A lone tyrosine, set among arginines and lysines, is the most distinctive residue of this site. It belongs to our target, the N-terminal domain-containing protein of the mammalian rapamycin-insensitive companion of mTOR (Rictor), and the site spans several helices and a neighbouring loop.

The target sequence: MAAIGRGRSLKNLRIRGRNDSGEENVPLDLTREPSDNLREILQNVAKLQGVSNMRKLGHLNNFTKLLCDIGHSEEKLGFNYEDIIICLRLALLNEAKEVRAAGLRALRYLIQDSSILQKVLKLKVDYLIARCIDIQQSNEVERTQALRLVRKMITVNASLFPSSVANSLIAVGNDGLQERDRMVRACIAIICELGQNCLPVMKKGYKAHGTFPNVF

The starting design, a 93-residue minibinder: MSLSDIIRYAKKVVKKAKSDGSPKEVVKVLEEIVEDLEEVEREPYSSKKKAKLLSGIEDEVLDLILDYKLSIRPELKKLRSMIESMIRKYRSS

Predicted starting complex, target first:
Amino acid sequence: MAAIGRGRSLKNLRIRGRNDSGEENVPLDLTREPSDNLREILQNVAKLQGVSNMRKLGHLNNFTKLLCDIGHSEEKLGFNYEDIIICLRLALLNEAKEVRAAGLRALRYLIQDSSILQKVLKLKVDYLIARCIDIQQSNEVERTQALRLVRKMITVNASLFPSSVANSLIAVGNDGLQERDRMVRACIAIICELGQNCLPVMKKGYKAHGTFPNVF
Amino acid sequence: MSLSDIIRYAKKVVKKAKSDGSPKEVVKVLEEIVEDLEEVEREPYSSKKKAKLLSGIEDEVLDLILDYKLSIRPELKKLRSMIESMIRKYRSS
Repeated sequence: MAAIGRGRSLKNLRIRGRNDSGEENVPLDLTREPSDNLREILQNVAKLQGVSNMRKLGHLNNFTKLLCDIGHSEEKLGFNYEDIIICLRLALLNEAKEVRAAGLRALRYLIQDSSILQKVLKLKVDYLIARCIDIQQSNEVERTQALRLVRKMITVNASLFPSSVANSLIAVGNDGLQERDRMVRACIAIICELGQNCLPVMKKGYKAHGTFPNVF
Repeated sequence: MSLSDIIRYAKKVVKKAKSDGSPKEVVKVLEEIVEDLEEVEREPYSSKKKAKLLSGIEDEVLDLILDYKLSIRPELKKLRSMIESMIRKYRSS
């Protein structure tokens, strides 16, 4: 009876890519103005020194709760999206894979429409997302969050899908020849989904590299 | 409020998701959430372990709220609030 339940518990923890104690170190104060909470979150995430990665994880998780409880509008948050994206971009540059994974998750929640997606692309975050798709298995949690973000970008507006990320997906598909590798199957599925949703993006990627159709 | 109350409510959310025509993948995730909540209630986990597992389940509910535009979003927000309250209870014990 007990042996089967063990696998489900590990699946839930593995899928989420979370540090289980982050929130308890940085409690969110809902009596404060939303912009004051967001300022504290962004300042701590963006600091190079003096804030542990566990505390940065707590702040990134609080960002998620803030979006859920208060809403996404710049008016409610008290910040424009570009400033928020710049701080989350710094999370993607963090040395800790756990902080990078949390940053990818935070970006996924921020990108609710094409306008926000365009700002993300204008700020060149797509190059960092493409880097996070590396096939090294020690980064599986980070890669899972990156692939979820990639799927969100397709759902939001496939015609805006950046060639930088498409090229990374093609490279992972070419390198991973065994279909039983979970990451290779996920990359192939995303490439197929992209082809179904936006033929112009696929043709643009093909012209740039000449190898895009070989992955299908 | 008890973990049994949360499980009962989560099952109502599954039924509403099906009747509202929510995507099949959303219904599947919700059914897994119910199973995970039942495991947390059933197993002799410590309060600290229960809080940790519930935090992971809360994250799954947050994914549904924030990744999708669902008719059941209000019910999901209530479910998250109930889970959050239970997490605080287990952390304080």

Nothing here is measured: the structures are computed, and every change in binding is a prediction drawn from them. Each step edits the template, meaning the best binder so far. At the start, binder helix 3 lays its acidic and oily side chains against the target, with help from helices 2 and 4.

Is the E32F variant predicted to improve on the template?

Result: No, it is a step backward. On binder helix 2, E32 forms a salt bridge with target K11, whereas phenylalanine only grazes target R6, G7 and R14. The binder moves, and its K52 no longer rests against target D20. The ring seems to find no snug, oily home among these neighbours.

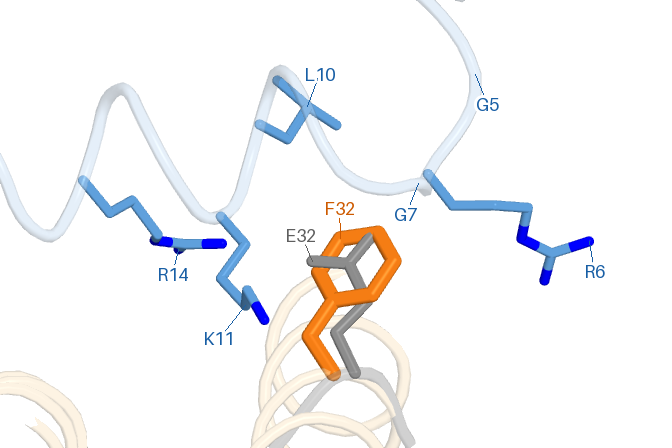
E32F near target R6, G7, K11 and R14, with the old side chain gray, the new one orange and the target's residues blue. Each close-up shows one of several predicted models, with close polar atoms joined by dashes; the text goes by what most predictions agree on, which may be fewer bonds.

If D36A, R80L and I83L go into the binder, is the modelled complex more or less stable?

Result: Less stable. A36 on helix 2 gains contact with target S9 and L10, but on helix 4, L80 gives up the arginine's salt bridge with target D69. Position 83 stays out of contact. As the binder resettles, its D67 also loses target Y109 and K152. The lost charge pairs may outweigh the new packing, though no single edit can be blamed.

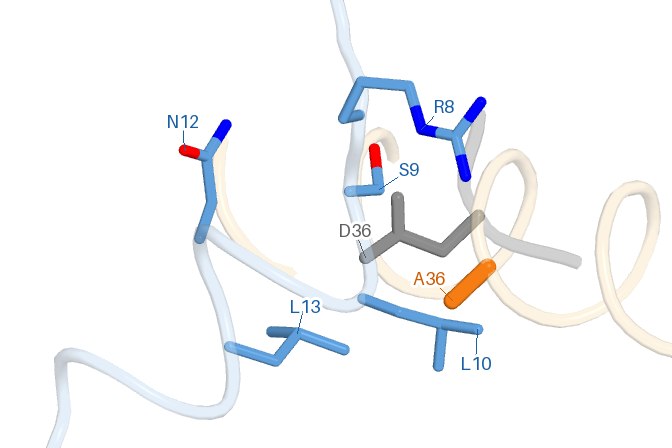
D36A beside target S9 and L10.

Does the E84D version have better predicted binding than the template?

Result: No, binding is on a par. E84 on binder helix 4 pairs with target K65. Aspartate keeps the charge but is one carbon shorter and hardly reaches the lysine, which suggests that this bridge is dispensable here. The template keeps E84.

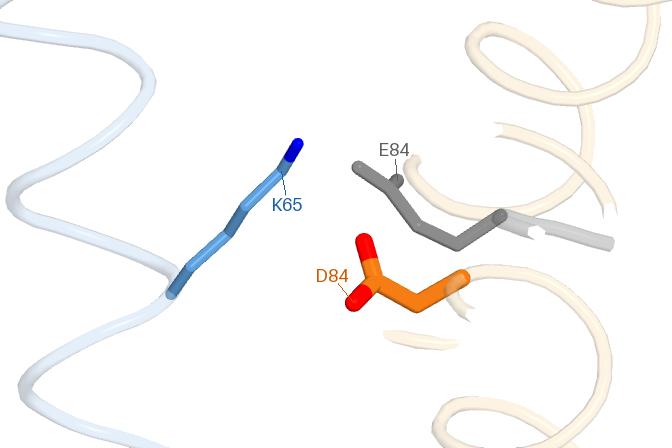
E84D and target K65.

Is E35Y expected to strengthen the binder's hold on the target?

Result: No, predicted binding weakens. Neither side chain at this helix 2 position makes lasting contact with the target. The binder shifts and its D59 stops packing against target R18, but the contacts offer no clear explanation.

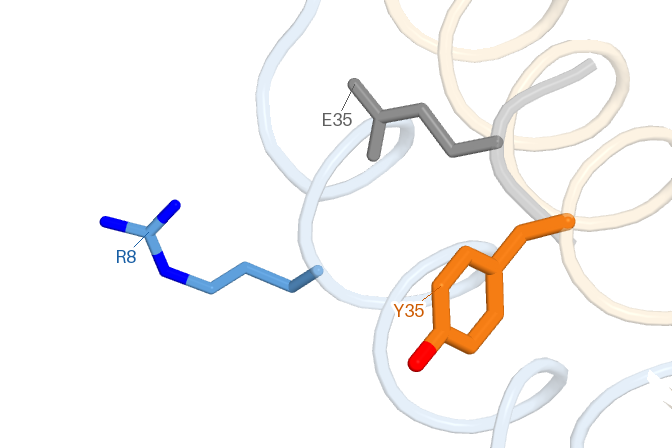
E35Y with target R8.

Is the D59K variant a predicted improvement on the template?

Result: Yes, an improvement. D59 on binder helix 3 forms salt bridges with target R18 and R105, while lysine pairs with target E23 in the loop. In the new arrangement, binder E58 bridges to target K65 and binder R91 hydrogen-bonds to target N25, although binder D67 loses target Y109 and K152. A long, positive side chain apparently profits from an acidic spot in this largely basic site. K59 joins the template.

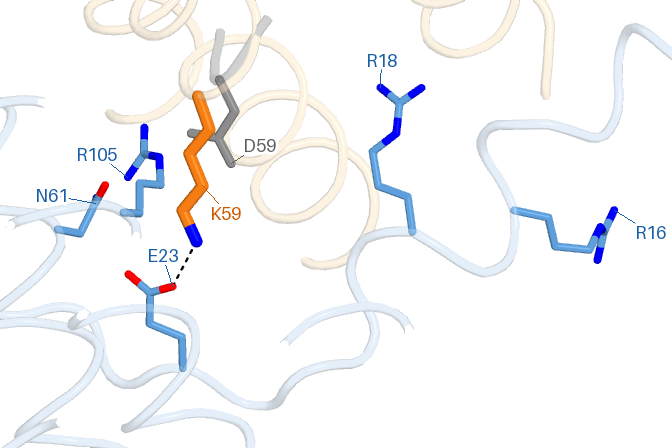
D59K among target R18, E23 and R105.

With D36V in the binder, does the computed complex become more or less stable?

Result: It is about equally stable. In this template, D36 on helix 2 bridges to target R14 and R18 and touches I15. Valine drops the bridges and nestles against target N12 and I15. Meanwhile binder E39 pairs with target R16 and binder E60 with target R14, which may compensate. D36 stays.

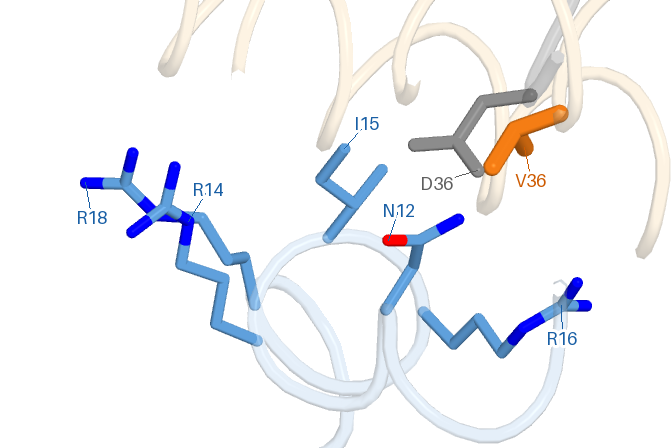
D36V near target N12, R14, I15 and R18.

Compared with the template, does the version with S55N, G56N and I65L bind better in the prediction?

Result: Yes, binding improves. All three edits lie on binder helix 3, where S55 and G56 offer the target little. N55 now hydrogen-bonds to target E23 and N56 to target N19, while L65 meets target C68 as isoleucine did. Binder E60 also pairs with target R14. Asparagine's longer, polar side chain plausibly suits the polar loop, but the credit belongs to the set, and all three are carried forward.

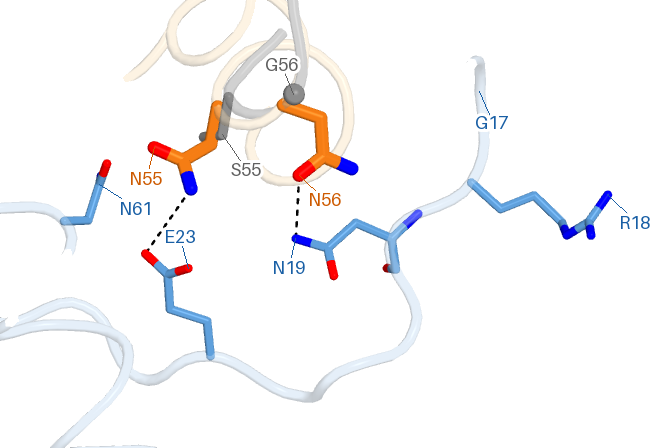
S55N and G56N facing target N19 and E23.

Do D36A, K59D and L65K together tighten the predicted grip on the target?

Result: No, it becomes far weaker. Binder A36 loses the aspartate's bridges to target R14 and R16. Binder D59 pairs with target R105 instead of E23, and binder K65 abandons the contact with target C68. Binder N55 loses target E23 too. The fall fits the earlier preference for lysine at 59, but the other edits may contribute.

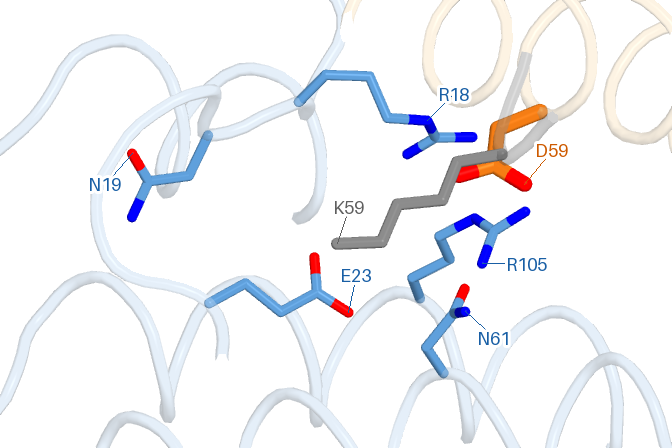
K59D among target R18, E23 and R105.

Does the prediction place the L62M variant ahead of the template?

Result: Yes, it comes out ahead. L62 on binder helix 3 leans on target C68. Methionine lies against target T64, K65 and Y109, with a backbone hydrogen bond to Y109. Binder N55 gains target N61 and binder L66 gains target R108, while binder L65 leaves C68. The flexible, unbranched chain probably fits beside the tyrosine better than leucine can. M62 enters the template.

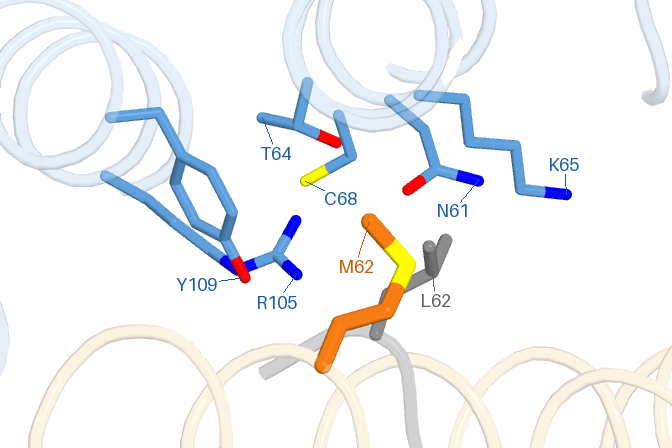
L62M with target T64, K65, C68 and Y109.

If the binder takes E25Y, L53E and R80E, is the predicted complex more or less stable?

Result: Less stable. Binder positions 25 and 53 are out of contact before and after. Binder R80 loses its salt bridge with target D69, and glutamate, sharing that residue's charge, offers no substitute. This is a likely cause, though a charge replacing L53 could also unsettle the binder's own packing.

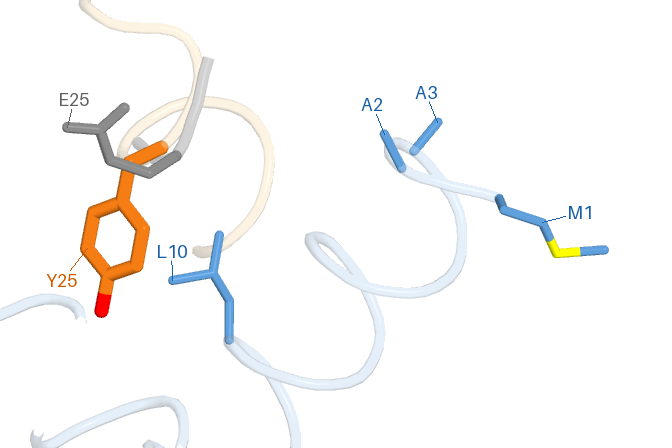
E25Y with target M1, A2, A3 and L10.

Is computed binding better than the template's with E25R, K59P and Y68V?

Result: No, it declines sharply. Binder positions 25 and 68 remain clear of the target. P59 has a backbone hydrogen bond to target R105 but lacks the lysine's bridge to E23, and binder N55 loses target E23 and N61. Proline tends to distort helices, making it the leading suspect, although it is not tested alone.

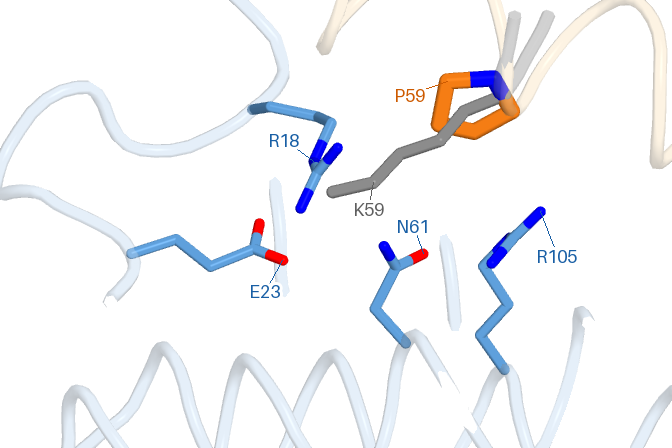
K59P near target E23, N61 and R105.

Does E32A strengthen the modelled hold on the target?

Result: No, binding stays roughly where it was. In this template, binder E32 has no persistent partner on the target, and alanine has none either. The glutamate appears to add little now, and the template is unchanged.

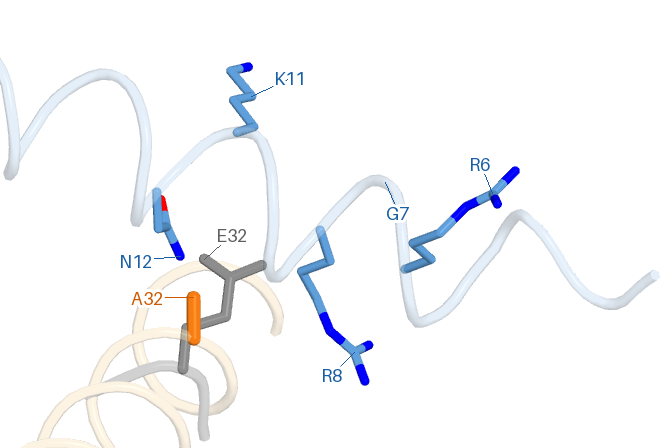
E32A with target R6, G7 and K11.

Is the variant with E32M, E39W and D63E predicted to beat the template?

Result: No, it is a large step backward. On binder helix 2, M32 gains contact with target R14 and W39 with target N12 and I15. On helix 3, E63 keeps the aspartate's bridges to target R105, R108 and R148 and a hydrogen bond to Y109, losing only the backbone bond to that tyrosine. The longer acid or the added bulk may spoil the fit, but the contacts do not explain so large a fall.

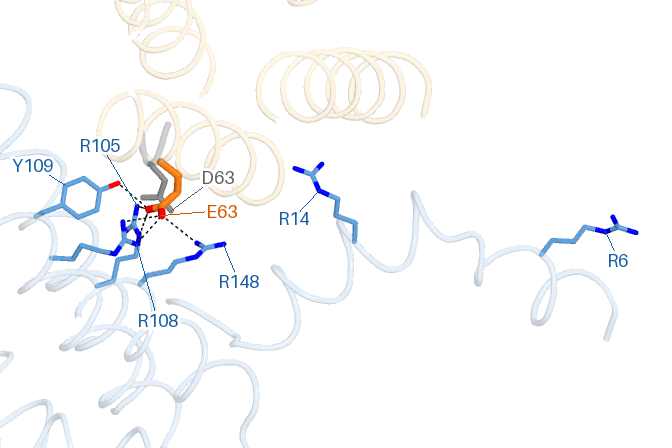
D63E among target R105, R108, Y109 and R148.

Would L66E make the modelled complex more or less stable?

Result: About equally stable. L66 on binder helix 3 rests against target R108 and Y109. Glutamate still touches the tyrosine, hydrogen-bonds to target Q112 and bridges to target K152. Polar bonds seem to make up for lost oily contact without adding more, so L66 remains.

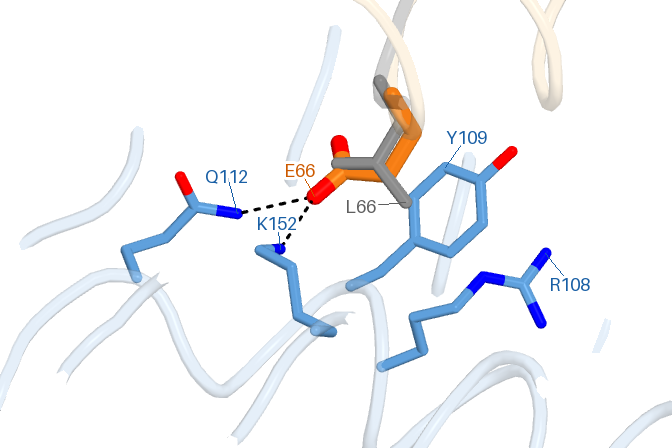
L66E with target R108, Y109, Q112 and K152.

Set against the template, does the E84R version show improved binding in the prediction?

Result: No, binding declines. Binder position 84 trades its salt bridge with target K65 for one with target D69, already the partner of binder R80. Since aspartate was tolerated in the starting design, the trouble may be the added positive charge near that lysine and arginine, more than the lost bridge.

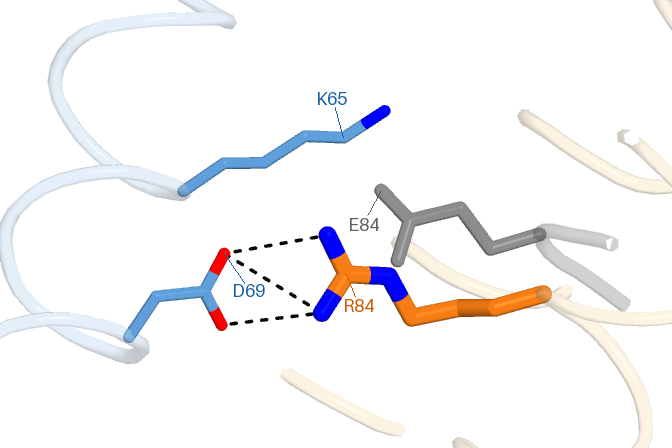
E84R with target K65 and D69.

Are N55S, K59N and L66F expected to strengthen the binder's hold?

Result: No, predicted binding is much weaker. Binder S55 keeps target E23 but loses N61. Binder N59 hydrogen-bonds to target N61 yet cannot form the salt bridge with E23, and binder F66 presses against target C68, Y109 and Q112. Binder E58 ends up near the like-charged target E23, and binder E84 and R91 lose their partners. Removing the lysine may leave that repulsion unbalanced, though the three edits cannot be separated.

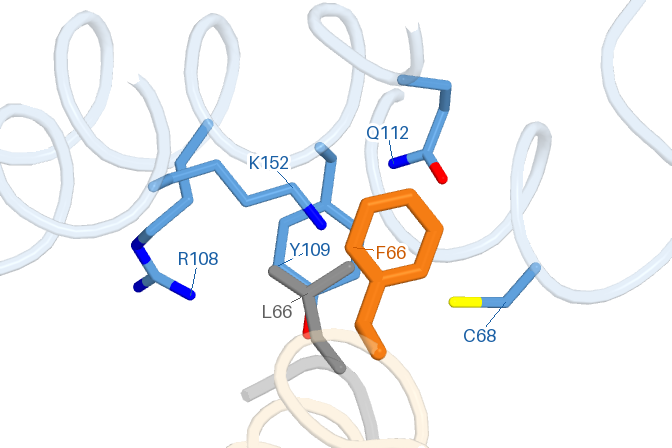
L66F among target C68, R108, Y109 and Q112.

Is E25Y alone predicted to improve on the template?

Result: No, the two are roughly equal. This position on binder helix 2 stays away from the target with either side chain. The earlier decline with E25Y, L53E and R80E therefore probably comes from one or both of the other edits.

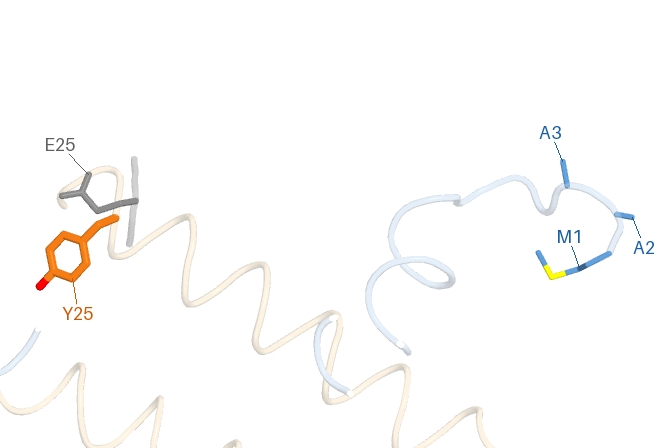
E25Y with target M1, A2 and A3.

The best design overall carries S55N, G56N, D59K, L62M and I65L, all on helix 3. It is predicted to bind far better than the start, with a confidently modelled interface.

Its sequence: MSLSDIIRYAKKVVKKAKSDGSPKEVVKVLEEIVEDLEEVEREPYSSKKKAKLLNNIEKEVMDLLLDYKLSIRPELKKLRSMIESMIRKYRSS

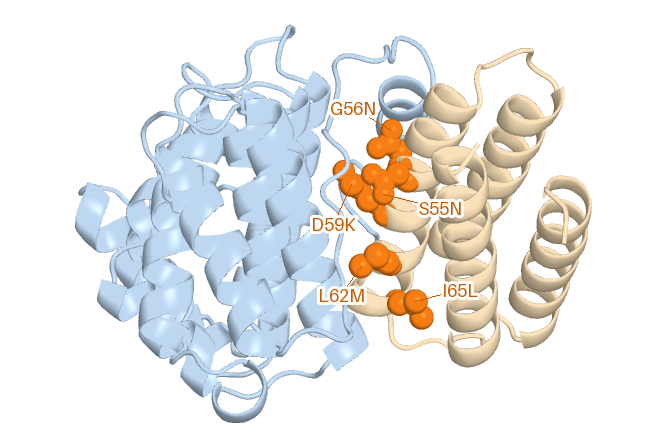
The final complex, with the target pale blue, the binder pale orange and the side chains that differ from the start as orange spheres.

For this target, the predictions favor an interface carried by binder helix 3. The clearest preferences, each shown by a single edit, are lysine at 59 to reach target E23 and methionine at 62 to lie against target T64, K65 and Y109. Asparagine at 55 bonds to target E23 and N61, though its benefit is seen only alongside N56 and L65. Binder acids answer the target's basic residues: E58 meets K65, E60 meets R14, D63 meets R105, R108 and R148, and D67 meets R108. Binder position 66 accepts leucine or glutamate beside target Y109.

On binder helix 4, the predictions favor keeping R80 opposite target D69 and an acid at 84 near target K65, with R91 reaching target N25. They weigh against arginine at 84 and, in the starting design, against aromatic rings at 32 or 35. Every combination that replaces binder K59 or R80 also fares worse. Extra contacts from helix 2 bring no predicted gain in these steps, so the predictions favor refining the charge and shape of helix 3 over adding bulk at the margins.